# Residue replacements in an antibody against an Mrr-like domain

The target was a restriction system protein with an Mrr-like N-terminal domain, from Cylindrospermopsis raciborskii. Its site was a largely helical surface of aromatic, basic and polar side chains, bordered by loops and a short stretch of strand.

Target sequence: MPIPDYQSLMLPVLQSAAQGEVKLGDVVTSLAKTLALTDEEVAQLFLSGRQNVFANRVSWAKFGLNKAELIESTRHGYLMLP

Starting antibody Fv: VH: QVQLQESGPGLVKPSETLSLTCTVSGGSVSSSDYAWGWIRQPPGKGLEWIGSILGRDITNYNPSLKSRVTISVDTSKNQFSLKMNSMTAADTAVYYCARLTFDVILDDDTSEYLFFDYWGQGTLVTVSS VL: QSALTQPPSVSGAPGQRVAISCTGSSAYIGPDNDVHWYQQLPRTAPKLLIYGNTIRASGVPDRFSGSQSGTSASLVITGLQPEDEADYFCQSYHLQTDIIVFGTGTKVTVL

Computed backbone of the complex, before any changes:
Amino acid sequence: MPIPDYQSLMLPVLQSAAQGEVKLGDVVTSLAKTLALTDEEVAQLFLSGRQNVFANRVSWAKFGLNKAELIESTRHGYLMLP
Amino acid sequence: QVQLQESGPGLVKPSETLSLTCTVSGGSVSSSDYAWGWIRQPPGKGLEWIGSILGRDITNYNPSLKSRVTISVDTSKNQFSLKMNSMTAADTAVYYCARLTFDVILDDDTSEYLFFDYWGQGTLVTVSS
Amino acid sequence: QSALTQPPSVSGAPGQRVAISCTGSSAYIGPDNDVHWYQQLPRTAPKLLIYGNTIRASGVPDRFSGSQSGTSASLVITGLQPEDEADYFCQSYHLQTDIIVFGTGTKVTVL
Repeated sequence: MPIPDYQSLMLPVLQSAAQGEVKLGDVVTSLAKTLALTDEEVAQLFLSGRQNVFANRVSWAKFGLNKAELIESTRHGYLMLP
Repeated sequence: QVQLQESGPGLVKPSETLSLTCTVSGGSVSSSDYAWGWIRQPPGKGLEWIGSILGRDITNYNPSLKSRVTISVDTSKNQFSLKMNSMTAADTAVYYCARLTFDVILDDDTSEYLFFDYWGQGTLVTVSS
Repeated sequence: QSALTQPPSVSGAPGQRVAISCTGSSAYIGPDNDVHWYQQLPRTAPKLLIYGNTIRASGVPDRFSGSQSGTSASLVITGLQPEDEADYFCQSYHLQTDIIVFGTGTKVTVL
């Protein structure tokens, strides 16, 4: 399965915050398991060799949810329902 | 390698609407991995972020400009655009388009970085009667 | 008043060290709110220099370095060269709103 785009990650990211404030890194780890990403997919980087593709798309999903007012960024790297 | 190029009029009359377009080459404006932004710089002064767009409809605008600004995407031309209403002399500036990236480091301390990694060369817009 | 403040200018002779500060409130600079730096050569567009406080963009010489402490960030140029004469801008964003802000800018002059 290819790494999901940010739009398809928006609902899973929203659901991850249903039980209170969560750390973005924990959301990435949890969704990698739930979506059955392979070890190779989880480790995939952009050409810069520094940016993780899946984490980047989860972060954009969080951004989109925030602009839609469906979550809050409470502090860097954290999110919760409003 | 992605490249960005601004195009549009160099002269706008007061109260009229500025319309600028940024053409993206070497990459896709509809990418799932990047947003696209507009920044301006009055002559001899600093940089001011105007706004950005992710995908076709997720926009983020500078609150000081939000009432006058619309950013949109044309995927068929691989372009994104800026419209700014009610231009005044204070809006005279070089206008840049740029690619906005999210970089995330997932060690014990998750860090999120939001910055512009590629810029167009800029286009001067003068607001004058 | 600007959210990120830089000195208007700094200068140094070739081979010397210059430092540029970027100061703000905890809403813009802090332990988890990193600062990025851009170089703008005369009559050119800004170019990414450093991101994440310390990470040099591709092709940036190691004489450029960055750091962050408290609500202040710093860009240091060692071994100053004539081609380093430029304007330098810091940048961050507001956590809750993702509003992007640039510093006031610093002109580096090579004597």

Every structure and outcome here was predicted, with no affinity measurement behind it. Antibody residues carry a VH or VL label, and unlabelled residues belong to the target. Numbering runs sequentially along each chain. Each candidate was built on and compared with the current lead, initially the starting Fv.

## VH Leu100→Asn and VH Val104→Pro

Both replacements fell in CDR-H3, where the leucine rested on Trp60 and the valine on Ala55. The pair was predicted to be tolerated, and the current lead stayed. The asparagine only grazed Trp60, while the proline met Gln51, Ala55 and Asn56. VH Tyr113 reached His76 as VL Asn33 let go of it, so gains and losses may have cancelled.

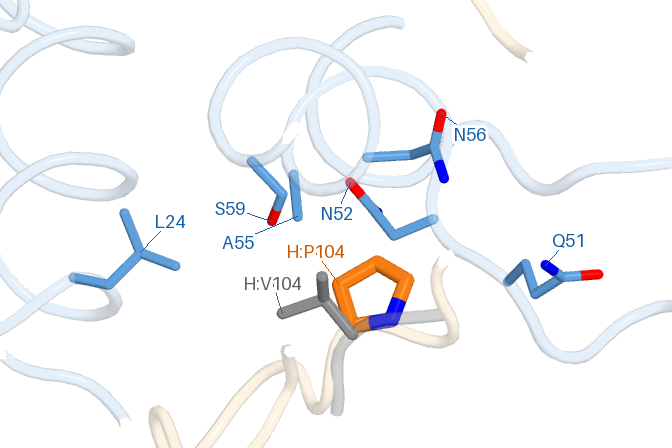
VH Val104→Pro, with the old side chain gray, the new one orange and target residues, including Gln51, Ala55 and Asn56, blue. The close-ups each come from a single predicted structure, whose polar contacts are dashed; some don't hold up in repeat predictions, and the text doesn't count them.

## VH Asp33→Asn

This CDR-H1 aspartate lay against Phe46, formed a salt bridge with Arg57 and made a backbone hydrogen bond to Trp60. Its replacement was expected to enhance affinity, and the candidate became the current lead.

Asparagine exchanged the salt bridge for a hydrogen bond and kept the other contacts. Nearby, VH Tyr34 reached Phe46, VH Leu54 reached Phe63, and the VH Gly55 backbone bonded to Tyr6. A neutral amide costs less to shield from water than a carboxylate, which may have suited these aromatic surroundings.

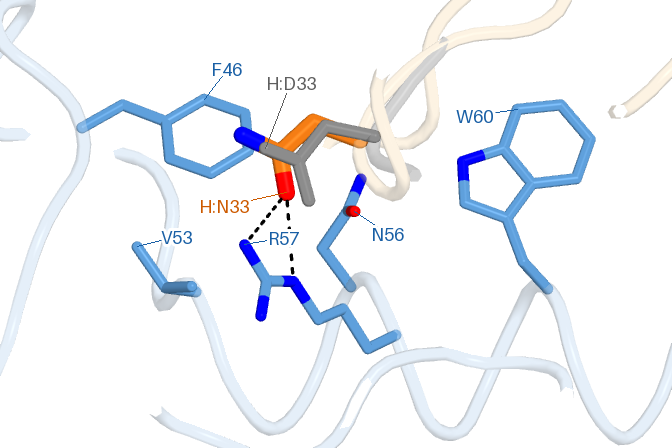
VH Asp33→Asn beside Phe46, Arg57 and Trp60.

## VH Asp107→Tyr

In the current lead, this CDR-H3 aspartate bonded to Lys23 through its backbone. The candidate ranked about the same and was not kept. Tyrosine found no lasting partner, and backbone bonds to Lys23 disappeared. A new salt bridge from VL Asp98 to Lys67 and a hydrogen bond from VH Glu112 to the Gly77 backbone possibly made up the difference.

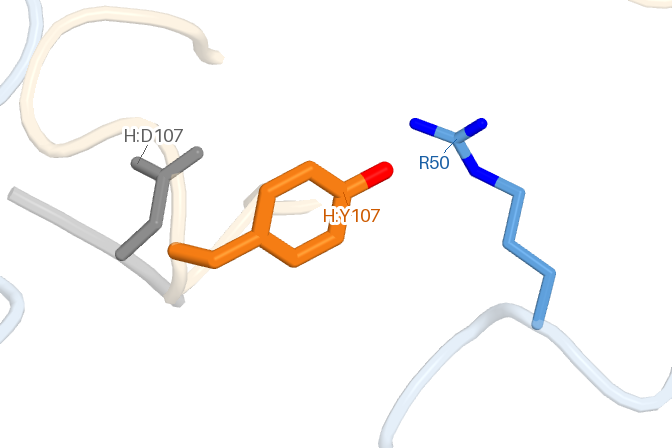
VH Asp107→Tyr, shown with Arg50.

## VH Ala35→Gly

The methyl group of this CDR-H1 alanine sat against Trp60. Removing it was predicted to be severely damaging. Glycine scarcely reached the indole ring, and the VH Asp107 bond to Lys23 also went. The methyl probably filled a small but important space, and glycine's flexibility may have loosened the loop as well.

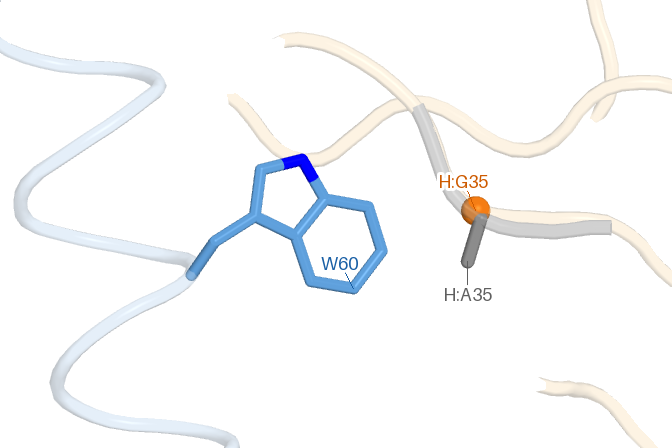
VH Ala35→Gly next to Trp60.

## VH Gly55→Val and VH Leu114→Met

The glycine, in CDR-H2, made a backbone hydrogen bond to Tyr6, and the leucine, in CDR-H3, leaned on Trp60. With both replaced, the modelled interface deteriorated sharply.

The contacts did not explain so large a drop. Valine kept the Tyr6 bond, methionine touched both Trp60 and Phe63, and VH Arg56 reached Gln7, although VH Leu54 left Phe63 and VH Val104 left Ala55. Backbone strain from a branched residue at a glycine position was one possibility, but neither replacement was tested alone.

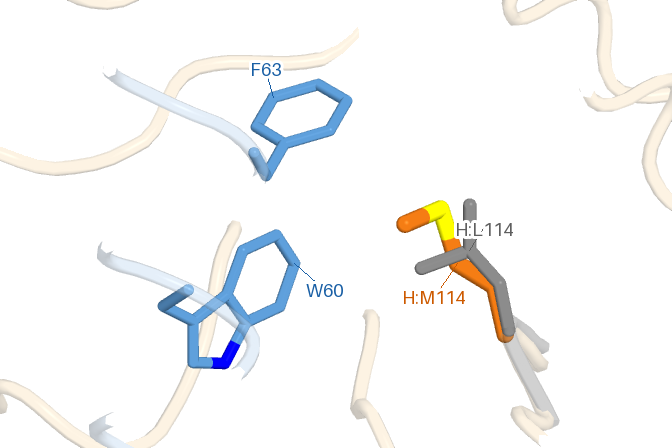
VH Leu114→Met with Trp60 and Phe63.

## VH Leu54→Phe and VL Tyr51→Asp

The CDR-H2 leucine nestled among Tyr6, Trp60 and Phe63, whereas the framework tyrosine only brushed Arg50. This candidate ranked worse. The aspartate gained a salt bridge with Arg50, but phenylalanine held only Tyr6 and Trp60, and VH Gly55 lost its bond to Tyr6. A rigid ring may have fitted the aromatic cluster poorly, though either replacement could have been responsible.

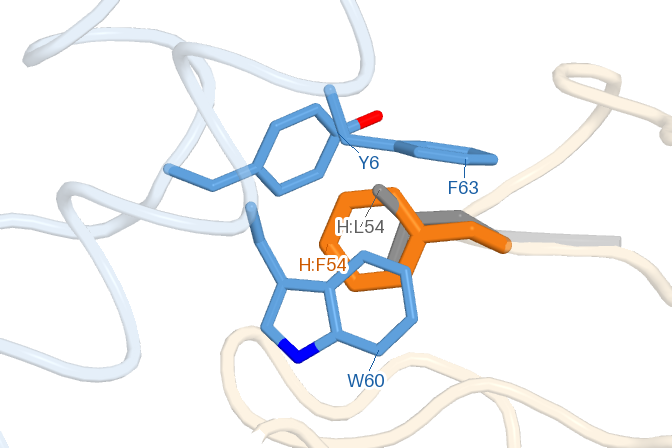
VH Leu54→Phe among Tyr6, Trp60 and Phe63.

## VH Ser32→Met

Serine at this CDR-H1 position touched Asp5 and Arg57. Methionine was expected to leave affinity about unchanged, so the current lead stood. The longer side chain met the same partners, while the VH Asp107 bond to Lys23 dropped out. Extra hydrophobic length apparently had little to offer beside these charged residues.

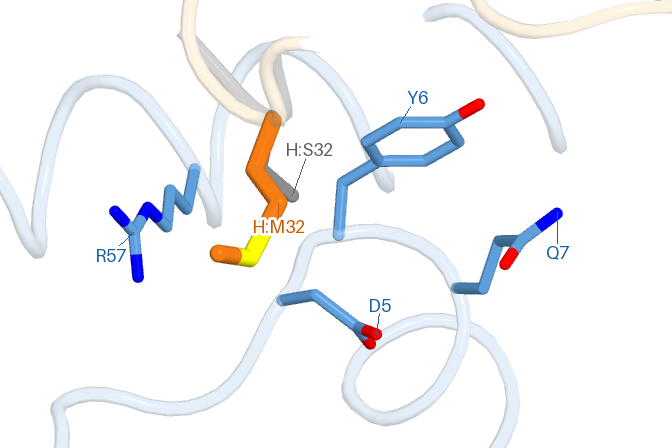
VH Ser32→Met near Asp5, Tyr6, Gln7 and Arg57.

## VH Asn33→Met and VL Ile55→Val

The asparagine touched Phe46 and hydrogen-bonded to Arg57 and Trp60, while the CDR-L2 isoleucine lay along Arg50. Together, the replacements were expected to reduce affinity. Methionine retained Phe46 and made backbone bonds to Asn56 and Trp60, but the Arg57 bond was gone, and valine had no stable contact. Losing hold of either arginine could have contributed.

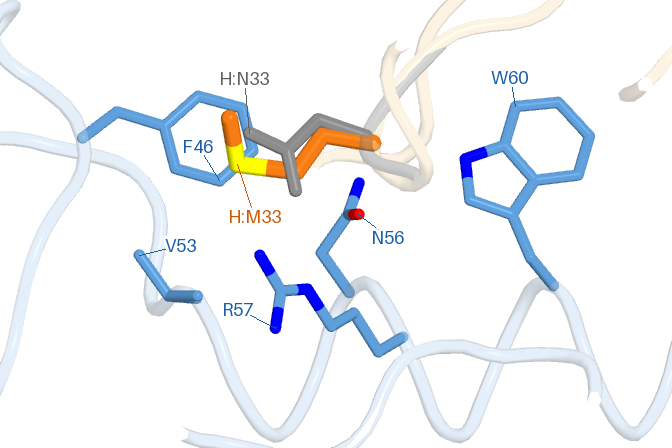
VH Asn33→Met with Phe46, Asn56, Arg57 and Trp60.

## VH Asp103→Gln and VL Leu95→Thr

The CDR-H3 aspartate rested on Gln51, and the CDR-L3 leucine covered Ser73, Arg75 and His76. The combination was predicted to be damaging. Glutamine added hydrogen bonds to Gln51 and the Arg50 backbone, and threonine bonded to His76 while giving up the leucine's packing. Such bonds compete with water and may not have repaid the loss of packing or of negative charge.

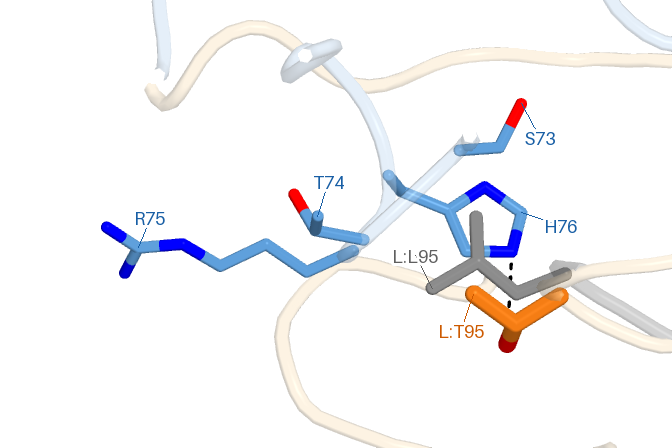
VL Leu95→Thr alongside Ser73, Thr74, Arg75 and His76.

## VH Asp107→Pro

This candidate put proline at the CDR-H3 position whose backbone bonded to Lys23. The modelled interface deteriorated. Proline made no persistent contact, and VH Leu54 slipped off Phe63. The tolerated tyrosine had lost those contacts too, so proline's restriction of the loop backbone was the likelier cause.

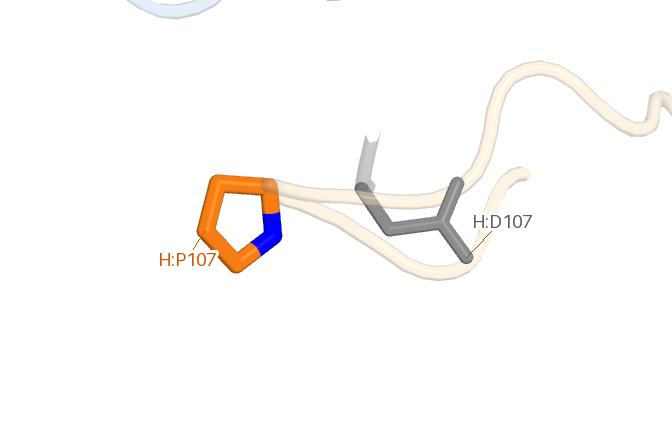
VH Asp107→Pro, with no target residue near enough to be drawn.

## VH Leu106→Phe and VL Tyr93→Ile

The CDR-H3 leucine sat on Val28 and Ala55, and the CDR-L3 tyrosine made only glancing contact with His76. The candidate ranked better, and both replacements entered the current lead.

Phenylalanine extended the packing to Gly25, while isoleucine had no steady partner. Asn56 also gained a hydrogen bond from VH Thr101 and packing from VH Phe102. A broad ring plausibly covered this patch of small residues more fully, although the credit could not be divided between the replacements.

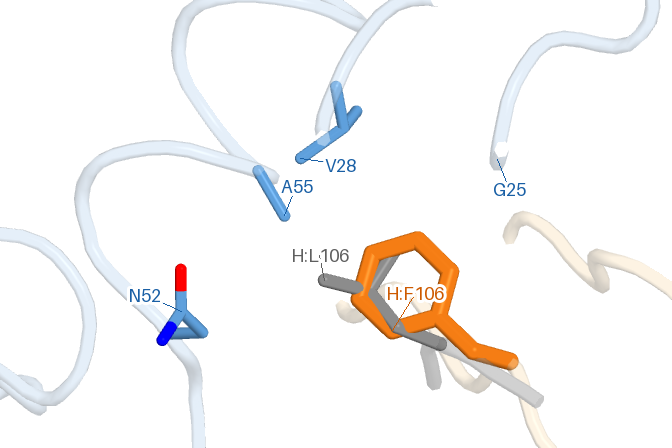
VH Leu106→Phe with Gly25, Val28, Asn52 and Ala55.

## VH Asn33→Tyr

By now this asparagine touched Phe46, hydrogen-bonded to Arg57 and made backbone bonds to Asn56 and Trp60. Tyrosine was expected to reduce affinity greatly. It added packing on Val53 and Arg57 and still bonded to Arg57, but both it and VH Phe102 lost an interaction with Asn56. Its bulk may have disturbed the neighbouring loops, consistent with a preference for a compact, neutral polar residue.

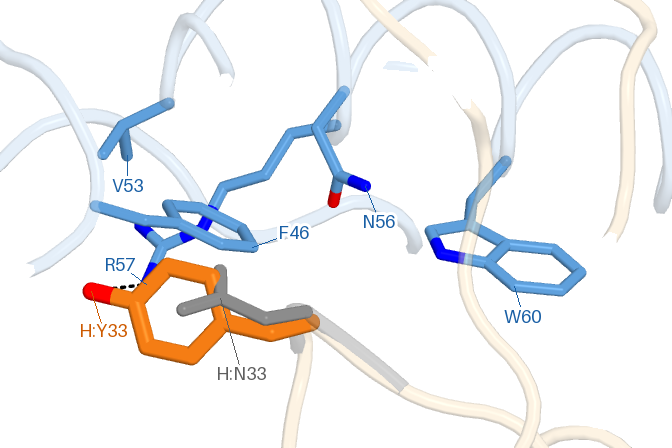
VH Asn33→Tyr amid Phe46, Val53, Asn56, Arg57 and Trp60.

## VH Ile58→Met and VH Asp103→Asn

The CDR-H2 isoleucine lay across Phe63, Gly64 and Lys67, and the aspartate contacted Gln51. This pair ranked far worse. Methionine kept Gly64 but traded the others for Tyr6 and Met10. Asparagine hardly engaged Arg50 or Gln51, and CDR-H3 lost contacts with Asn56 and Gly25.

Shifted packing or lost charge near Arg50 might have been to blame. Both candidates that neutralized VH Asp103 fell behind, but each carried a second replacement.

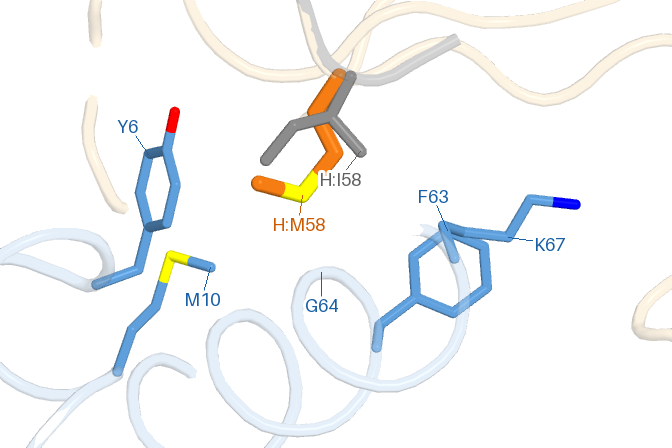
VH Ile58→Met with Tyr6, Met10, Phe63, Gly64 and Lys67.

## VH Glu112→Ile

This CDR-H3 glutamate lay against Leu24, hydrogen-bonded to Ser59 and formed a salt bridge with Lys62. Its replacement was predicted to be damaging. Isoleucine kept none of those partners and merely skimmed Arg50, while the loop gained contacts with Asn52 and Thr29 and lost some with Asn56. The carboxylate had probably anchored the loop in a way a hydrocarbon could not.

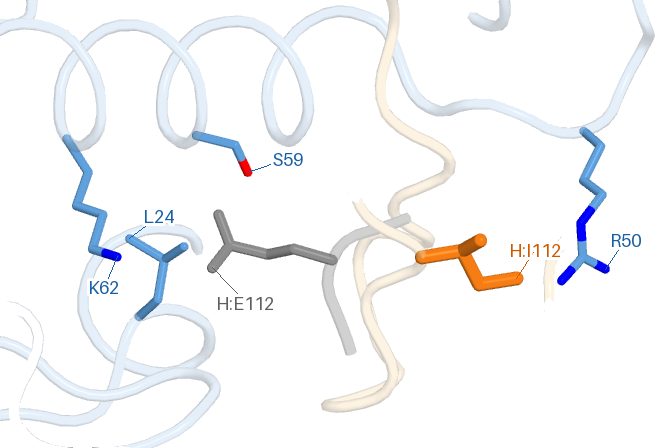
VH Glu112→Ile near Leu24, Arg50, Ser59 and Lys62.

## VH Phe102→Met

This CDR-H3 phenylalanine pressed on Asn56, Ser59 and Trp60, and its backbone bonded to Gln51 and Asn56. With methionine there, the modelled interface deteriorated. The backbone bonds survived, but the packing on Asn56 vanished, as did hydrogen bonds to it from VH Asn33 and VH Thr101. The flat ring may have braced this network better than a flexible chain.

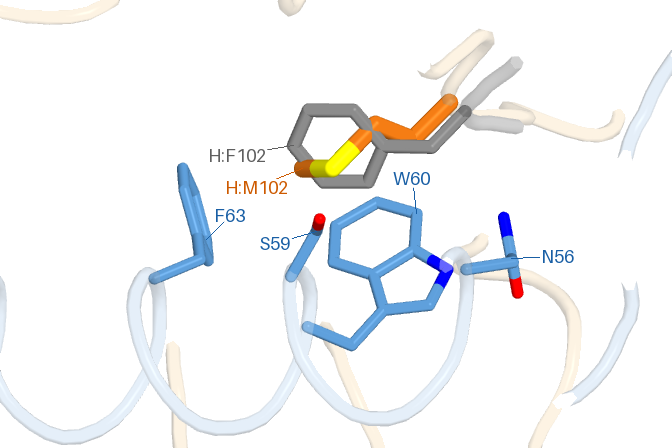
VH Phe102→Met beside Asn56, Ser59, Trp60 and Phe63.

## VH Phe106→Asn and VL Asp32→Trp

The phenylalanine covered Gly25, Val28 and Ala55, and the CDR-L1 aspartate touched His76. Lower affinity was predicted for this candidate. Tryptophan still met His76, but asparagine found no stable partner, and VH Val104 came off Ala55. Uncovering the hydrophobic patch seemed the simplest explanation, though the tryptophan could not be excluded.

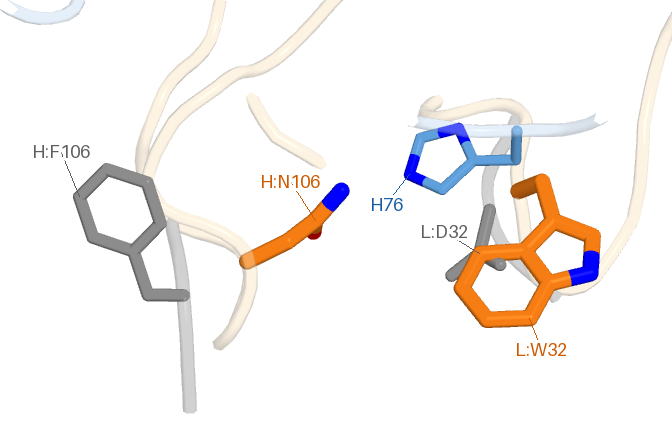
VH Phe106→Asn and VL Asp32→Trp with His76, the old binder superimposed on the new pose.

## VL Asp98→Asn

This CDR-L3 aspartate rested against Phe63 and Lys67, without a salt bridge in the current lead. The replacement was predicted to be advantageous and was carried forward.

Asparagine kept Phe63 and exchanged the Lys67 contact for a hydrogen bond to Asn66. VH Phe102 also reached Phe63, and VH Glu112 added packing on Lys62. As at VH position 33, an amide may have been easier to accommodate beside an aromatic ring than a charge.

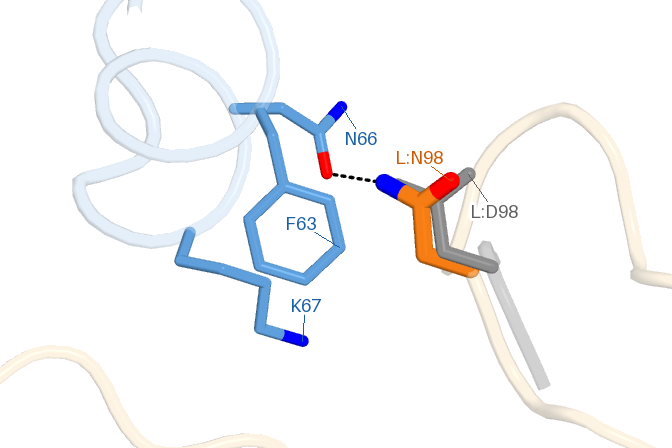
VL Asp98→Asn with Phe63, Asn66 and Lys67.

## VH Glu112→Asn

The glutamate still engaged Leu24, Ser59 and Lys62, and its backbone now bonded to His76. The candidate ranked much worse. Shorter and uncharged, asparagine barely reached Lys62. VH Asp103 gained a salt bridge with Arg50, but VH Thr101 and VH Phe102 lost their bonds to Gln51. Together with the isoleucine result, this suggested that the position needed glutamate's reach, its charge or both.

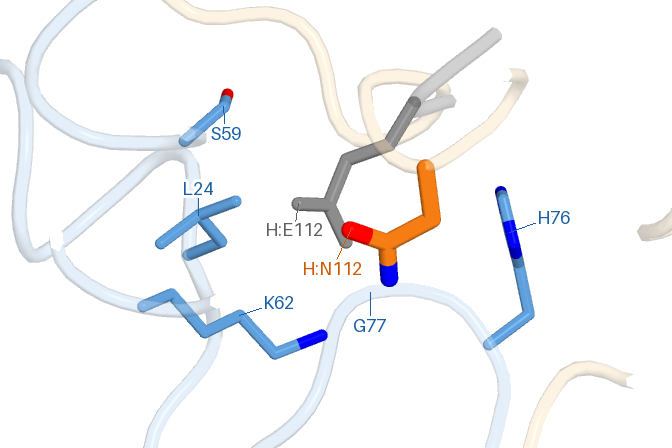
VH Glu112→Asn near Leu24, Ser59, Lys62 and His76.

## The design with VH Asp33→Asn, VH Leu106→Phe, VL Tyr93→Ile and VL Asp98→Asn

The best design carried these four replacements. It ranked far better than the starting Fv, and its interface was predicted with confidence.

Final sequences: VH: QVQLQESGPGLVKPSETLSLTCTVSGGSVSSSNYAWGWIRQPPGKGLEWIGSILGRDITNYNPSLKSRVTISVDTSKNQFSLKMNSMTAADTAVYYCARLTFDVIFDDDTSEYLFFDYWGQGTLVTVSS VL: QSALTQPPSVSGAPGQRVAISCTGSSAYIGPDNDVHWYQQLPRTAPKLLIYGNTIRASGVPDRFSGSQSGTSASLVITGLQPEDEADYFCQSIHLQTNIIVFGTGTKVTVL

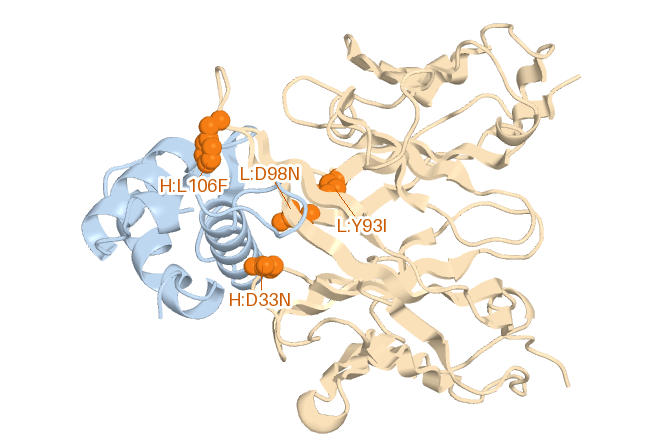
The final complex, with the target pale blue, the binder pale orange and side chains that differ from the start as orange spheres.

## What the predictions favored

The modelled interface centred on Trp60 and Phe63. VH Ala35, VH Leu54, VH Leu100, VH Phe102 and VH Leu114 surrounded the tryptophan, and VH Ile58 lay against Phe63. Single replacements supported keeping the methyl at VH position 35 and the aromatic ring at VH position 102. Evidence from pairs also pointed to a large hydrophobic side chain at VH position 106, over Gly25, Val28 and Ala55.

Among polar residues, the predictions favored asparagine at VH position 33 and VL position 98, each touching an aromatic ring while making a hydrogen bond. At VH position 112 they favored glutamate, which reached both Ser59 and Lys62.

They argued against replacing that glutamate, and against tyrosine at VH position 33, glycine at VH position 35 and proline at VH position 107. New hydrogen bonds or salt bridges alone were a poor guide, since several candidates gained them while losing established contacts and ranked worse.